The chemical problem at this site was how to cover a largely greasy, helical surface with charges set among its nonpolar side chains. Hydrocarbon gains from being shielded from water, whereas a buried charge generally needs a partner. The target was a transcriptional regulator from Betaproteobacteria, possibly just one domain of it, and the binder was a 73-residue helical miniprotein. All structures and effects on binding were computed, and none was tested by experiment.

Target sequence: MKRPERERRTLPPDTSTPESVQLDVVEIGARIKRARAALGLTQDALAVLAGSPSKRGIQENESGNTMPGGQIIGTLVCAGVNANWLLTGEGSMLLAELQAATPTAPFETARLQLALEAVEEGLAATSRTMPPDKKAELILAVYDLLDDVDATSKGKILRLVKLAA

Starting binder: SSSVEDIIDLLEFLLRLAKAKGLPRAEARIRREIRRLRRASRSGGSREDEREAYRALARALMMLVFYAMERRQ

Modelled complex:
């Protein structure tokens, strides 16, 4: 038998070789499953709450095959899941646990909702699609940018616009 | 959280960036957002005004990013 070929890799090839931190779609999927279970939701129930046509998208997210879309993330956040934990693994799973344990910068659901809406509106307005990992990166960058506007905001904008070149 | 004026200053920066990159559609949309916010902010800094300012910033940023991506020609 020759060396294993790419046929057995059903996931998209890694087209980038970043030396920096990036979102881990497999770990995010595992955390979605844990959060859903902690909330007492079936995949069907989460799909209904998220306005998804079926649970198939959630199954694909939880298995690590696809990056979750904004509707799934937003639904979990509105249900009390800590978005920082969901996306990066940092902090407590539930916002109630975070607030009770130690004061930290609170996650702002309204700010995430604006970031998600803006990204989806922009994609629709330009008739574009975006790979799931790039979309998640963009949502996080916009979320971070919509915090308090300060001296670092312009640098963040320049990096985002440079990425678009 | 930031005042509406701080957000307008950042929108002005986005406008300059759109101009520098030759993105007239982004420019026009950003100008519209700035004009709308300046009219609204003269009535005071309510929580609704701040929420609308963040929405305008996010929209303007996405228009700039996506029109920059589209303008490969």
């Amino acid at each position: 038998m020759k060396r294993p070929e790419r046929e057995r890799r059903t996931l998209p090839p890694d087209t980038s070789t970043p030396e920096s931190v990036q979102l881990d779609v497999v770990e995010i999927g595992a955390r979605i499953k844990r959060a859903r279970a902690a909330l007492g939701l079936t995949q069907d129930a989460l799909a209904v709450l998220a306005g998804s046509p079926s649970k198939r998208g959630i199954q694909e997210n939880e298995s690590g095959n696809t990056m979750p879309g904004g509707q799934i993330i937003g639904t979990l956040v509105c249900a009390g899941v800590n978005a920082n934990w969901l996306l990066t693994g940092e902090g407590s799973m539930l916002l109630a646990e975070l607030q009770a344990a130690t004061p930290t910068a609170p996650f702002e659901t309204a700010r995430l909702q604006l970031a998600l809406e803006a990204v989806e509106e922009g994609l629709a307005a330009t008739s574009r699609t975006m790979p799931p990992d790039k979309k998640a990166e963009l949502i996080l960058a916009v979320y971070d940018l919509l915090d308090d506007v300060d001296a670092t905001s312009k640098g963040k904008i320049l990096r985002l616009v440079k990425l678009a070149a | 959280s930031s005042s509406v004026e701080d957000i307008i200053d950042l929108l002005e920066f986005l406008l300059r960036l759109a101009k520098a990159k030759g993105l007239p559609r982004a420019e026009a949309r950003i100008r519209r957002e700035i004009r709308r916010l300046r009219r609204a902010s003269r009535s005071g800094g309510s929580r609704e005004d701040e929420r609308e300012a963040y929405r305008a910033l996010a929209r303007a940023l996405m228009m700039l990013v996506f029109y920059a991506m589209e303008r490969r020609q």

The binder faced the target with its first and third helices. Below, residues numbered above 100 are the target's and the rest are the binder's. Each mutant was built on the baseline, the best design up to that point.

## Mutant 1: position 17

The edit was isoleucine in place of Leu17, which lay against the target's Leu158 from the first helix. The thing to know is that it left the predicted interaction about the same. Isoleucine also reached Leu158, suggesting that either isomer could cover it. The baseline stayed.

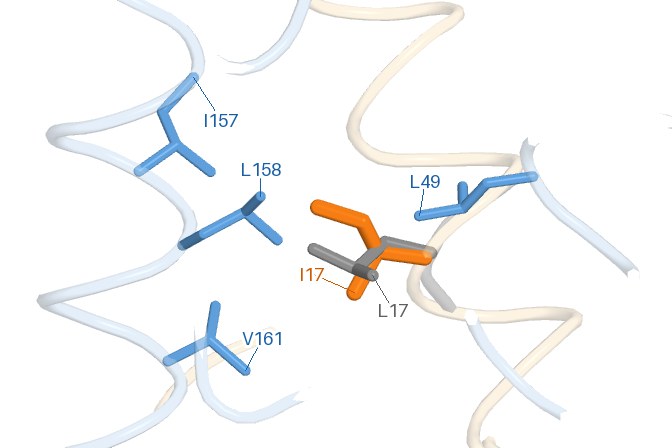
Isoleucine in place of Leu17 near Ile157, Leu158 and Val161, with the old side chain gray (overlaid on the new pose), the new one orange and the target's residues blue. Throughout, dashed lines are the polar contacts of just the one model drawn; only those that persist from model to model count as bonds in the text.

## Mutant 2: position 54

Here leucine in place of Tyr54, a third-helix residue resting on Leu146, was examined. Predicted binding was enhanced, and this became the baseline. Leucine only grazed Leu114 and Leu146, while Met63 gained contact with Gly122. The contacts offered no clear explanation for the gain.

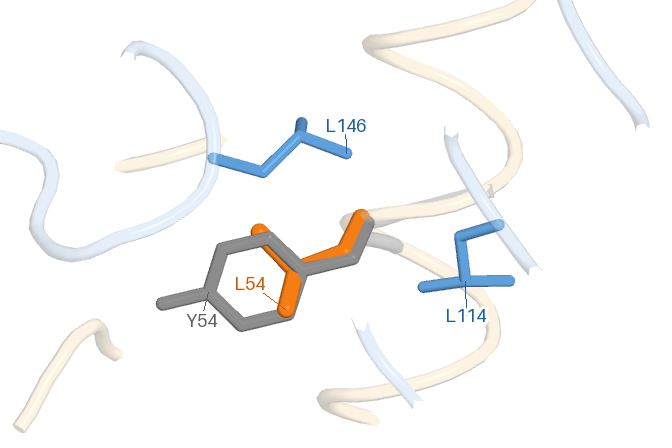
Leucine in place of Tyr54 beside Leu114 and Leu146, with the old binder overlaid on the new pose.

## Mutant 3: positions 6, 62 and 66

This mutant had lysine in place of Asp6, valine in place of Met62 and leucine in place of Phe66. Asp6 had brushed Val149, Met62 had touched Ala118, Val119, Leu138 and Val142, and Phe66 had spread from Gly122 and Leu123 to Leu138. With these edits, the modelled target was engaged better than by the baseline, and all were kept.

Val62 retained Ala118 and Val119, Leu66 retained Gly122 and Leu123, and Lys6 still only brushed Val149. Smaller side chains may have seated the third helix better, since Val65 now reached Leu138, but no edit was isolated.

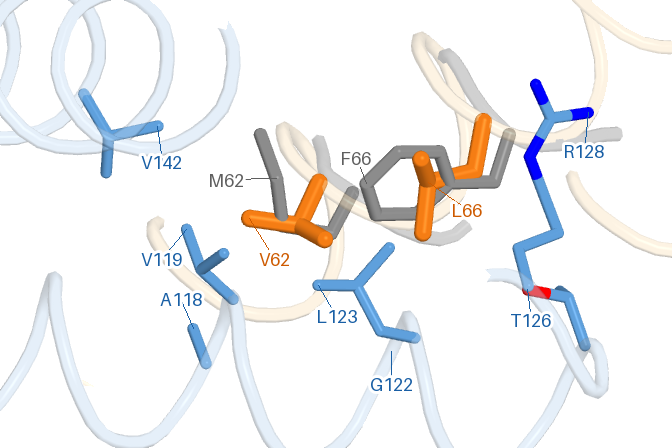
Leucine in place of Phe66 and valine in place of Met62, near Ala118, Val119, Gly122 and Leu123.

## Mutant 4: positions 54, 59 and 63

The edits were isoleucine in place of Leu54 and glutamine in place of both Arg59 and Met63. Leu54 had rested on Leu146, Arg59 had formed a salt bridge with Glu121, and Met63 had skimmed Gly122 and Thr126. The complex was predicted to form far less readily, and the edits were dropped.

Ile54 kept Leu146, Gln63 made little contact, and Gln59 hydrogen-bonded to Glu121. Trading a charge pair for a neutral bond may have been costly, as may branching close to the backbone at 54.

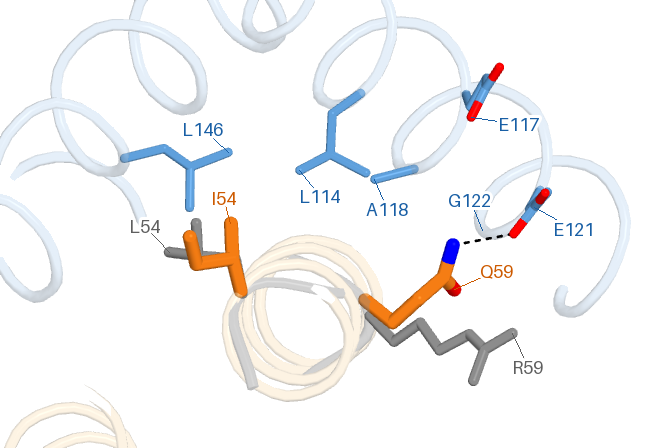
Glutamine in place of Arg59 and isoleucine in place of Leu54, near Glu121 and Leu146, with the old binder overlaid on the new pose.

## Mutant 5: positions 29, 54 and 69

Next came isoleucine in place of Arg29, lysine in place of Leu54 and glutamate in place of Met69. Arg29, on the second helix, had grazed Ala125, Leu54 had touched Leu146, and Met69 had lain against Met130 and Ala164. The thing to know is that together they strengthened the predicted interaction, giving a new baseline.

Lys54 lay along Leu146 and hydrogen-bonded to its backbone, as a hydrocarbon stem with a polar tip can. Glu69 paired with Arg128, Ile29 had no lasting contact, and Leu66 and Arg72 gained hydrogen bonds involving backbone atoms. These polar links plausibly shared the credit.

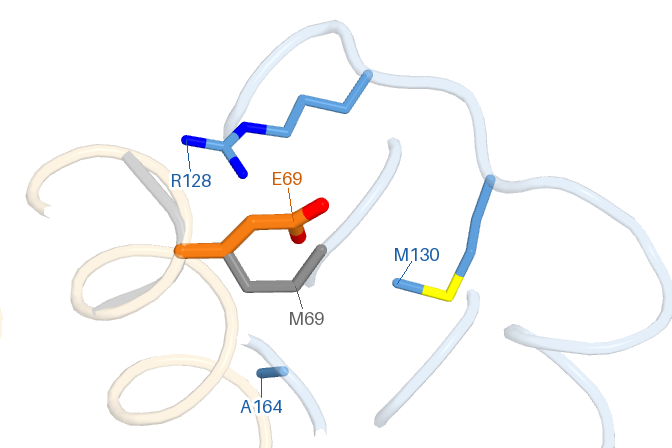
Glutamate in place of Met69 among Arg128, Met130 and Ala164, with the old binder overlaid on the new pose.

## Mutant 6: positions 6, 13 and 70

Here leucine in place of Lys6, arginine in place of Phe13 and methionine in place of Glu70 were examined. Lys6 had touched Val149, Phe13 had covered Lys154, Ile157 and Leu158, and Glu70 had brushed Arg128. Predicted binding was greatly diminished, and the baseline stood.

The mutant could not be placed reliably on the target, so its contacts were unknown. One suspect was Arg13, which would bring positive charge to a greasy patch beside Lys154.

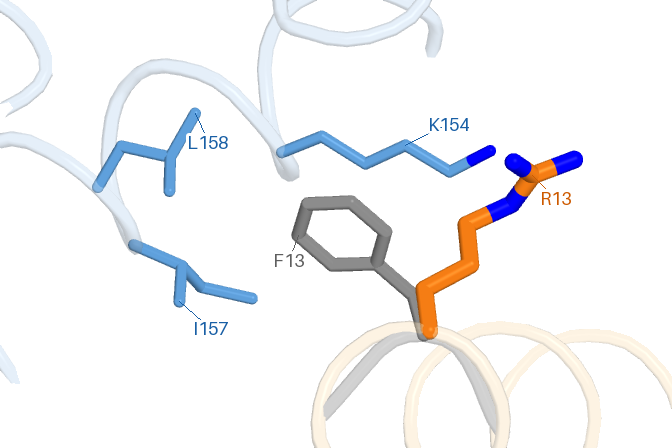
Arginine in place of Phe13 near Lys154, Ile157 and Leu158, with the mutant overlaid on the earlier design's pose.

## Mutant 7: positions 14, 67 and 70

This mutant carried valine in place of Leu14, aspartate in place of Tyr67 and tryptophan in place of Glu70. Leu14 had touched Ile157, Tyr67 had touched Thr126, and Glu70 had skimmed Arg128. The modelled target was engaged about as well as by the baseline, which was retained.

Val14 kept Ile157 and Asp67 lost steady contact. Trp70 lay against Arg128, while Glu69 lost its salt bridge there, so gains and losses may have cancelled.

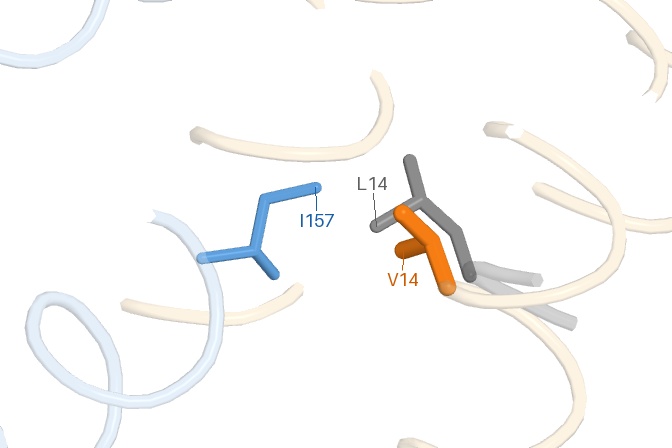
Valine in place of Leu14 beside Ile157.

## Mutant 8: positions 59, 64 and 65

The edits were asparagine in place of Arg59, aspartate in place of Leu64 and alanine in place of Val65. Arg59 had paired with Glu121, Leu64 had covered Val161, and Val65 had met Leu138, Leu160 and Ala164. The complex was expected to form less readily, so none was kept.

All three new side chains made only glancing contact. The likely costs were the lost salt bridge, thinner nonpolar packing and a carboxylate beside Val161.

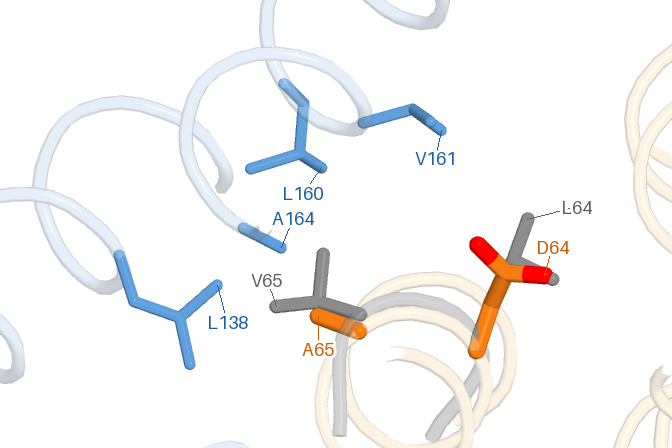
Alanine in place of Val65 and aspartate in place of Leu64, near Leu138, Leu160, Val161 and Ala164.

## Mutant 9: positions 10, 51 and 54

This set was isoleucine in place of Leu10, glutamate in place of Arg51 and isoleucine in place of Lys54. Leu10 had spanned Val149, Ser153 and Ile157, Arg51 had grazed Leu114, and Lys54 had bonded to Leu146's backbone. The thing to know is that the set sharply weakened the predicted interaction and was discarded.

Ile10 held only Val149, and Glu51 still grazed Leu114. Ile54 touched Leu114 and Leu146 but had no polar tip to offer, and Arg59 lost its salt bridge. Leucine's shape at 10 and lysine's hydrogen bond may both have mattered.

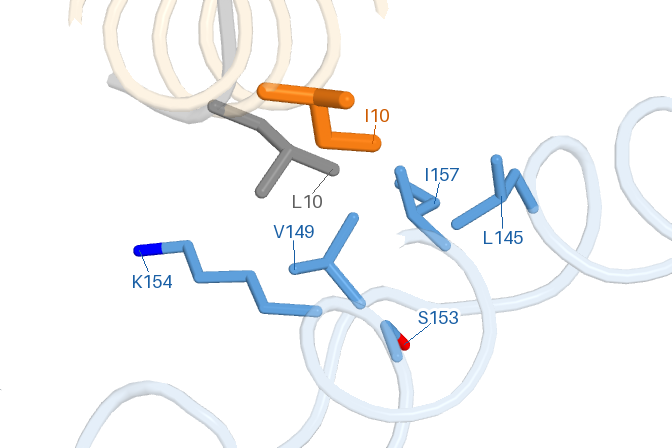
Isoleucine in place of Leu10 near Val149, Ser153 and Ile157.

## Mutant 10: position 68

Here isoleucine in place of Ala68, which scarcely reached Val161 from the third helix, was examined. Predicted binding was enhanced, and the edit entered the baseline. Ile68 lay against Val161, Ala164 and Ala165 at the target's C-terminal end. It probably buried nonpolar surface that a lone methyl group had left open.

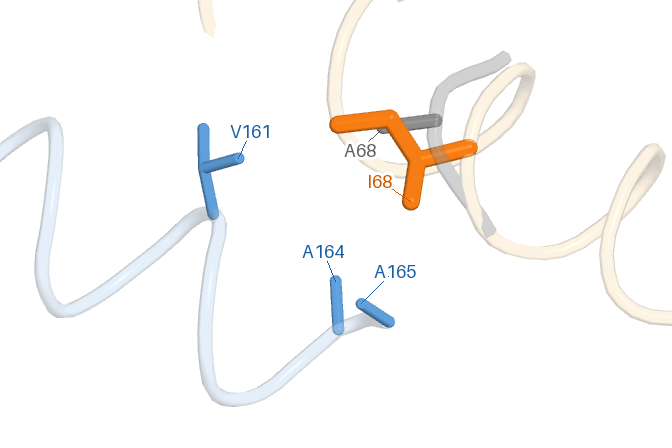
Isoleucine in place of Ala68 beside Val161, Ala164 and Ala165.

## Mutant 11: position 8

The edit was leucine in place of Ile8, a first-helix residue without steady target contact. The modelled target was engaged about as well as before, and the baseline stayed. Leu8 also lay clear of the target, which probably explained the indifference. A new salt bridge between Asp9 and Lys154 brought no evident benefit.

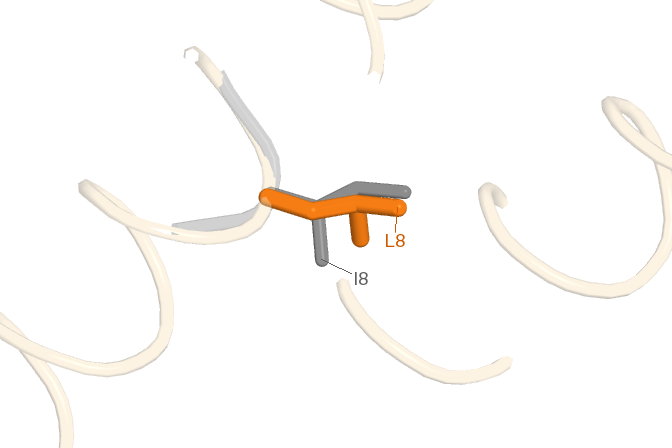
Leucine in place of Ile8, with no target residue near enough to be drawn.

## Mutant 12: positions 21, 54 and 71

This mutant had phenylalanine in place of Lys21, leucine in place of Lys54 and alanine in place of Arg71. Lys21 had rested on Val161, Lys54 had both touched and bonded to Leu146, and Arg71 had no regular partner. The complex was predicted to form less readily, and the edits were set aside.

Phe21 kept Val161, but Leu64 lost it, and Ala71 stayed out of contact. Leu54 kept the packing without the hydrogen bond, consistent with lysine's tip being useful, though this was not tested alone.

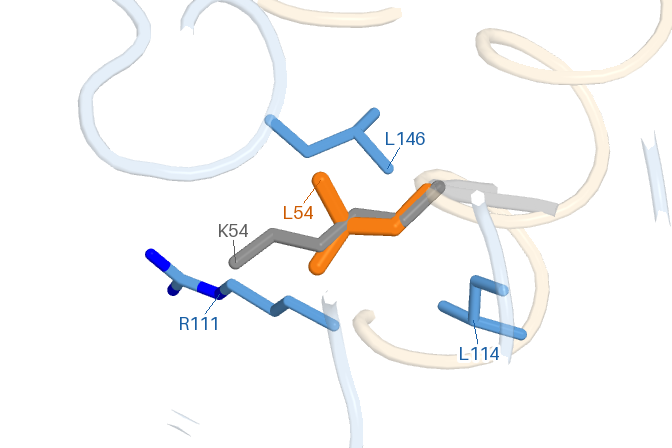
Leucine in place of Lys54 near Arg111, Leu114 and Leu146.

## Mutant 13: positions 3, 14 and 67

The edits were glutamate in place of Ser3, isoleucine in place of Leu14 and arginine in place of Tyr67. Ser3 had no steady contact, Leu14 had touched Ile157, and Tyr67 by now only skimmed Thr126. The thing to know is that the trio strengthened the predicted interaction and was carried forward.

Ile14 and Arg67 behaved much like their predecessors. Glu3 hydrogen-bonded to Val149's backbone and lay against Asp148 despite their like charges, while Lys54 gained a salt bridge with Asp148. These links to the target's loop may have outweighed the repulsion.

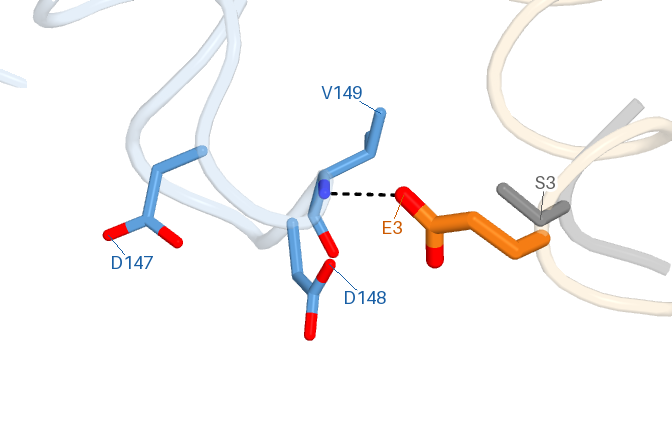
Glutamate in place of Ser3 beside Asp147, Asp148 and Val149.

## Mutant 14: positions 13, 51 and 61

Here aspartate in place of Phe13, glutamate in place of Arg51 and isoleucine in place of Leu61 were examined. Phe13 had covered Lys154, Ile157 and Leu158, Arg51 had touched Leu114, and Leu61 had spanned Leu145 and Ile157. Predicted binding was strongly diminished, so the baseline held.

Asp13 kept only Lys154, Ile61 kept only Leu145, and Glu51 lost steady contact. Uncovering Ile157 from two directions probably cost more than placing an acid near Lys154 could repay.

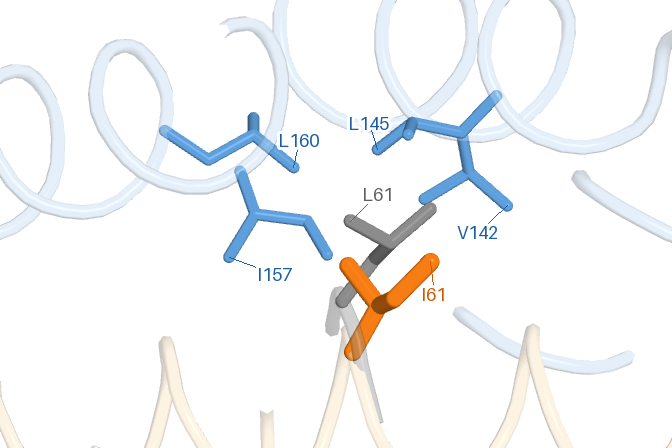
Isoleucine in place of Leu61 among Val142, Leu145, Ile157 and Leu160.

## Mutant 15: position 64

The single edit was tryptophan in place of Leu64, which rested on Val161. The modelled target was engaged far worse than by the baseline, and leucine stayed. Trp64 still touched Val161, but Ile68 lost that residue and Glu69 lost Ala164. Although Leu61 and Val65 gained contacts, the bulky ring seemingly disturbed the fit at the helix's end.

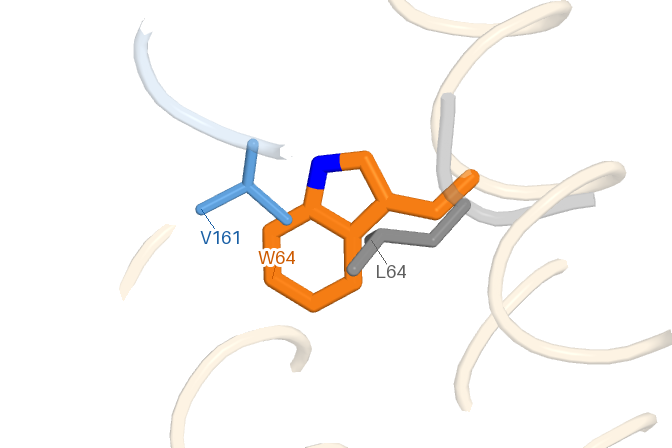
Tryptophan in place of Leu64 beside Val161.

## Mutant 16: positions 3, 13 and 55

This mutant carried lysine in place of Glu3, glutamine in place of Phe13 and leucine in place of Arg55. Glu3 had bonded to Val149's backbone, Phe13 had covered Lys154, Ile157 and Leu158, and Arg55 had touched Leu114. The complex was expected to form far less readily, and the edits were dropped.

Leu55 kept Leu114, but Lys3 merely brushed Val149 and Gln13 held only Lys154. Even a neutral polar residue at 13 apparently failed to replace the ring, though the lost hydrogen bond could also have contributed.

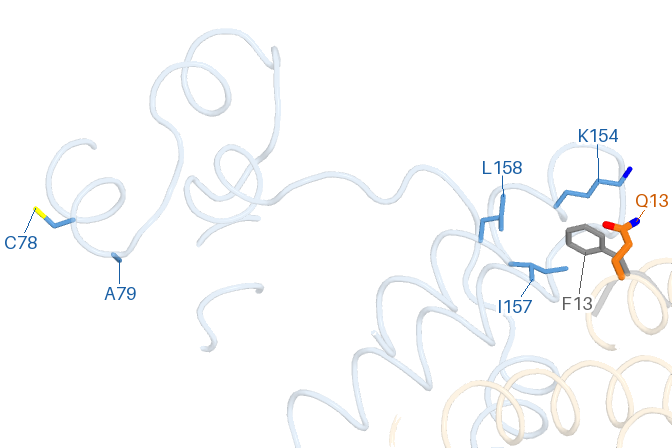
Glutamine in place of Phe13 near Lys154, Ile157 and Leu158.

## Mutant 17: positions 10, 16 and 69

The edits were glutamine in place of Leu10 and tyrosine in place of both Arg16 and Glu69. Leu10 had touched Val149, Ser153, Lys154 and Ile157, Arg16 had sat near the like-charged Lys154, and Glu69 had paired with Arg128. The thing to know is that they greatly weakened the predicted interaction, leaving the baseline unchanged.

Gln10 hydrogen-bonded to the backbone of Asp150 and Lys154 but lost Ile157. Tyr16 had no steady contact, and Tyr69 met Met130 with no salt bridge. New hydrogen bonds and relief from repulsion apparently could not offset these losses.

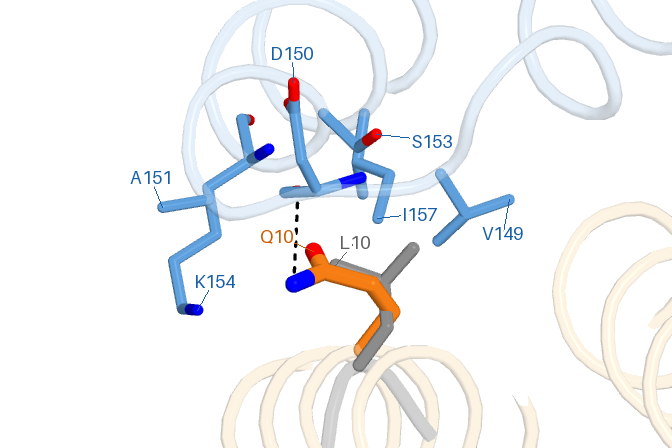
Glutamine in place of Leu10 near Val149, Asp150, Ser153, Lys154 and Ile157.

## Mutant 18: positions 9, 10 and 21

Here alanine in place of both Asp9 and Leu10, with tyrosine in place of Lys21, was examined. Asp9 had no steady partner, Leu10 had reached from Val149 to Ile157, and Lys21 had touched Val161. Predicted binding was greatly diminished, and the edits were not kept.

Ala9 stayed out of contact and Tyr21 kept Val161. Ala10 scarcely reached Val149 or Ile157, and Glu3 lost its hold on the loop. A gap left by leucine was the likeliest cause.

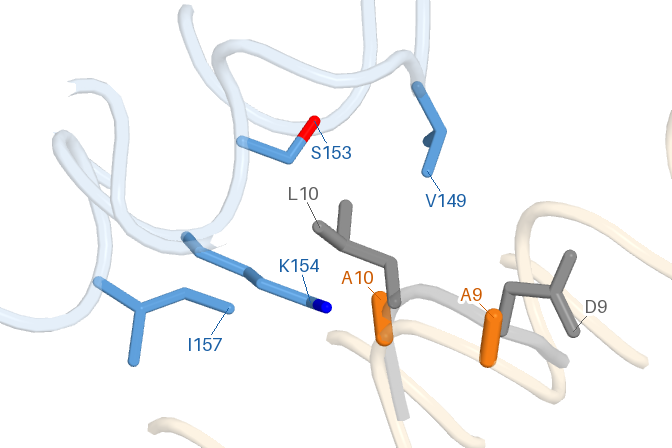
Alanine in place of Leu10 and Asp9, near Val149, Ser153, Lys154 and Ile157.

## The resulting design

Mutant 13 was the best overall, with a confidently modelled interface and far better predicted binding than the starting design. It carried Glu3, Lys6, Ile14, Ile29, Lys54, Val62, Leu66, Arg67, Ile68 and Glu69.

Final binder: SSEVEKIIDLLEFILRLAKAKGLPRAEAIIRREIRRLRRASRSGGSREDEREAKRALARALVMLVLRIEERRQ

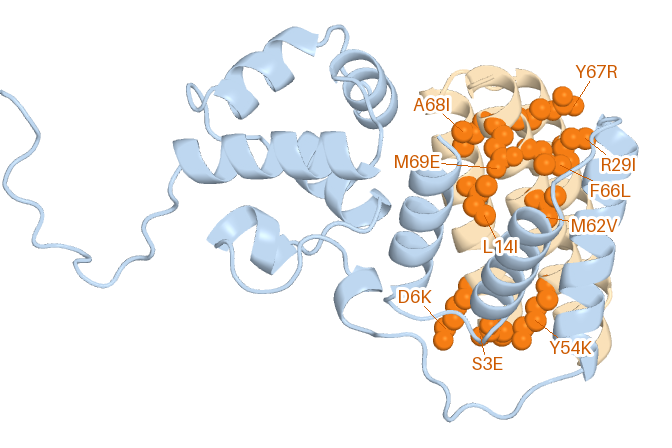
The whole final complex, with the target pale blue, the binder pale orange and side chains that differ from the start as orange spheres.

The predictions favored a well-fitted nonpolar core. On the binder's first helix, that meant leucine at 10 and phenylalanine at 13, covering the target from Val149 to Leu158, with some latitude among aliphatic residues at 14 and 17. On the third, it meant moderate nonpolar side chains: Leu61 against Leu145 and Ile157, Val62 and Leu66 along Ala118 to Leu123, Val65 against Leu138 and Leu160, and Leu64 and Ile68 around Val161.

Around that core, they favored polar groups with partners: Glu3 at Val149's backbone, Lys54 at Leu146 and Asp148, Arg59 at Glu121 and Glu69 at Arg128. They disfavored tryptophan at 64 and mutants with polar residues at 10 or 13, alanine or isoleucine at 10, isoleucine at 54, or a neutral amide at 59. Among these preferences, only isoleucine at 68 and the avoidance of tryptophan at 64 rested on single edits that changed the outcome, so the others were less certain.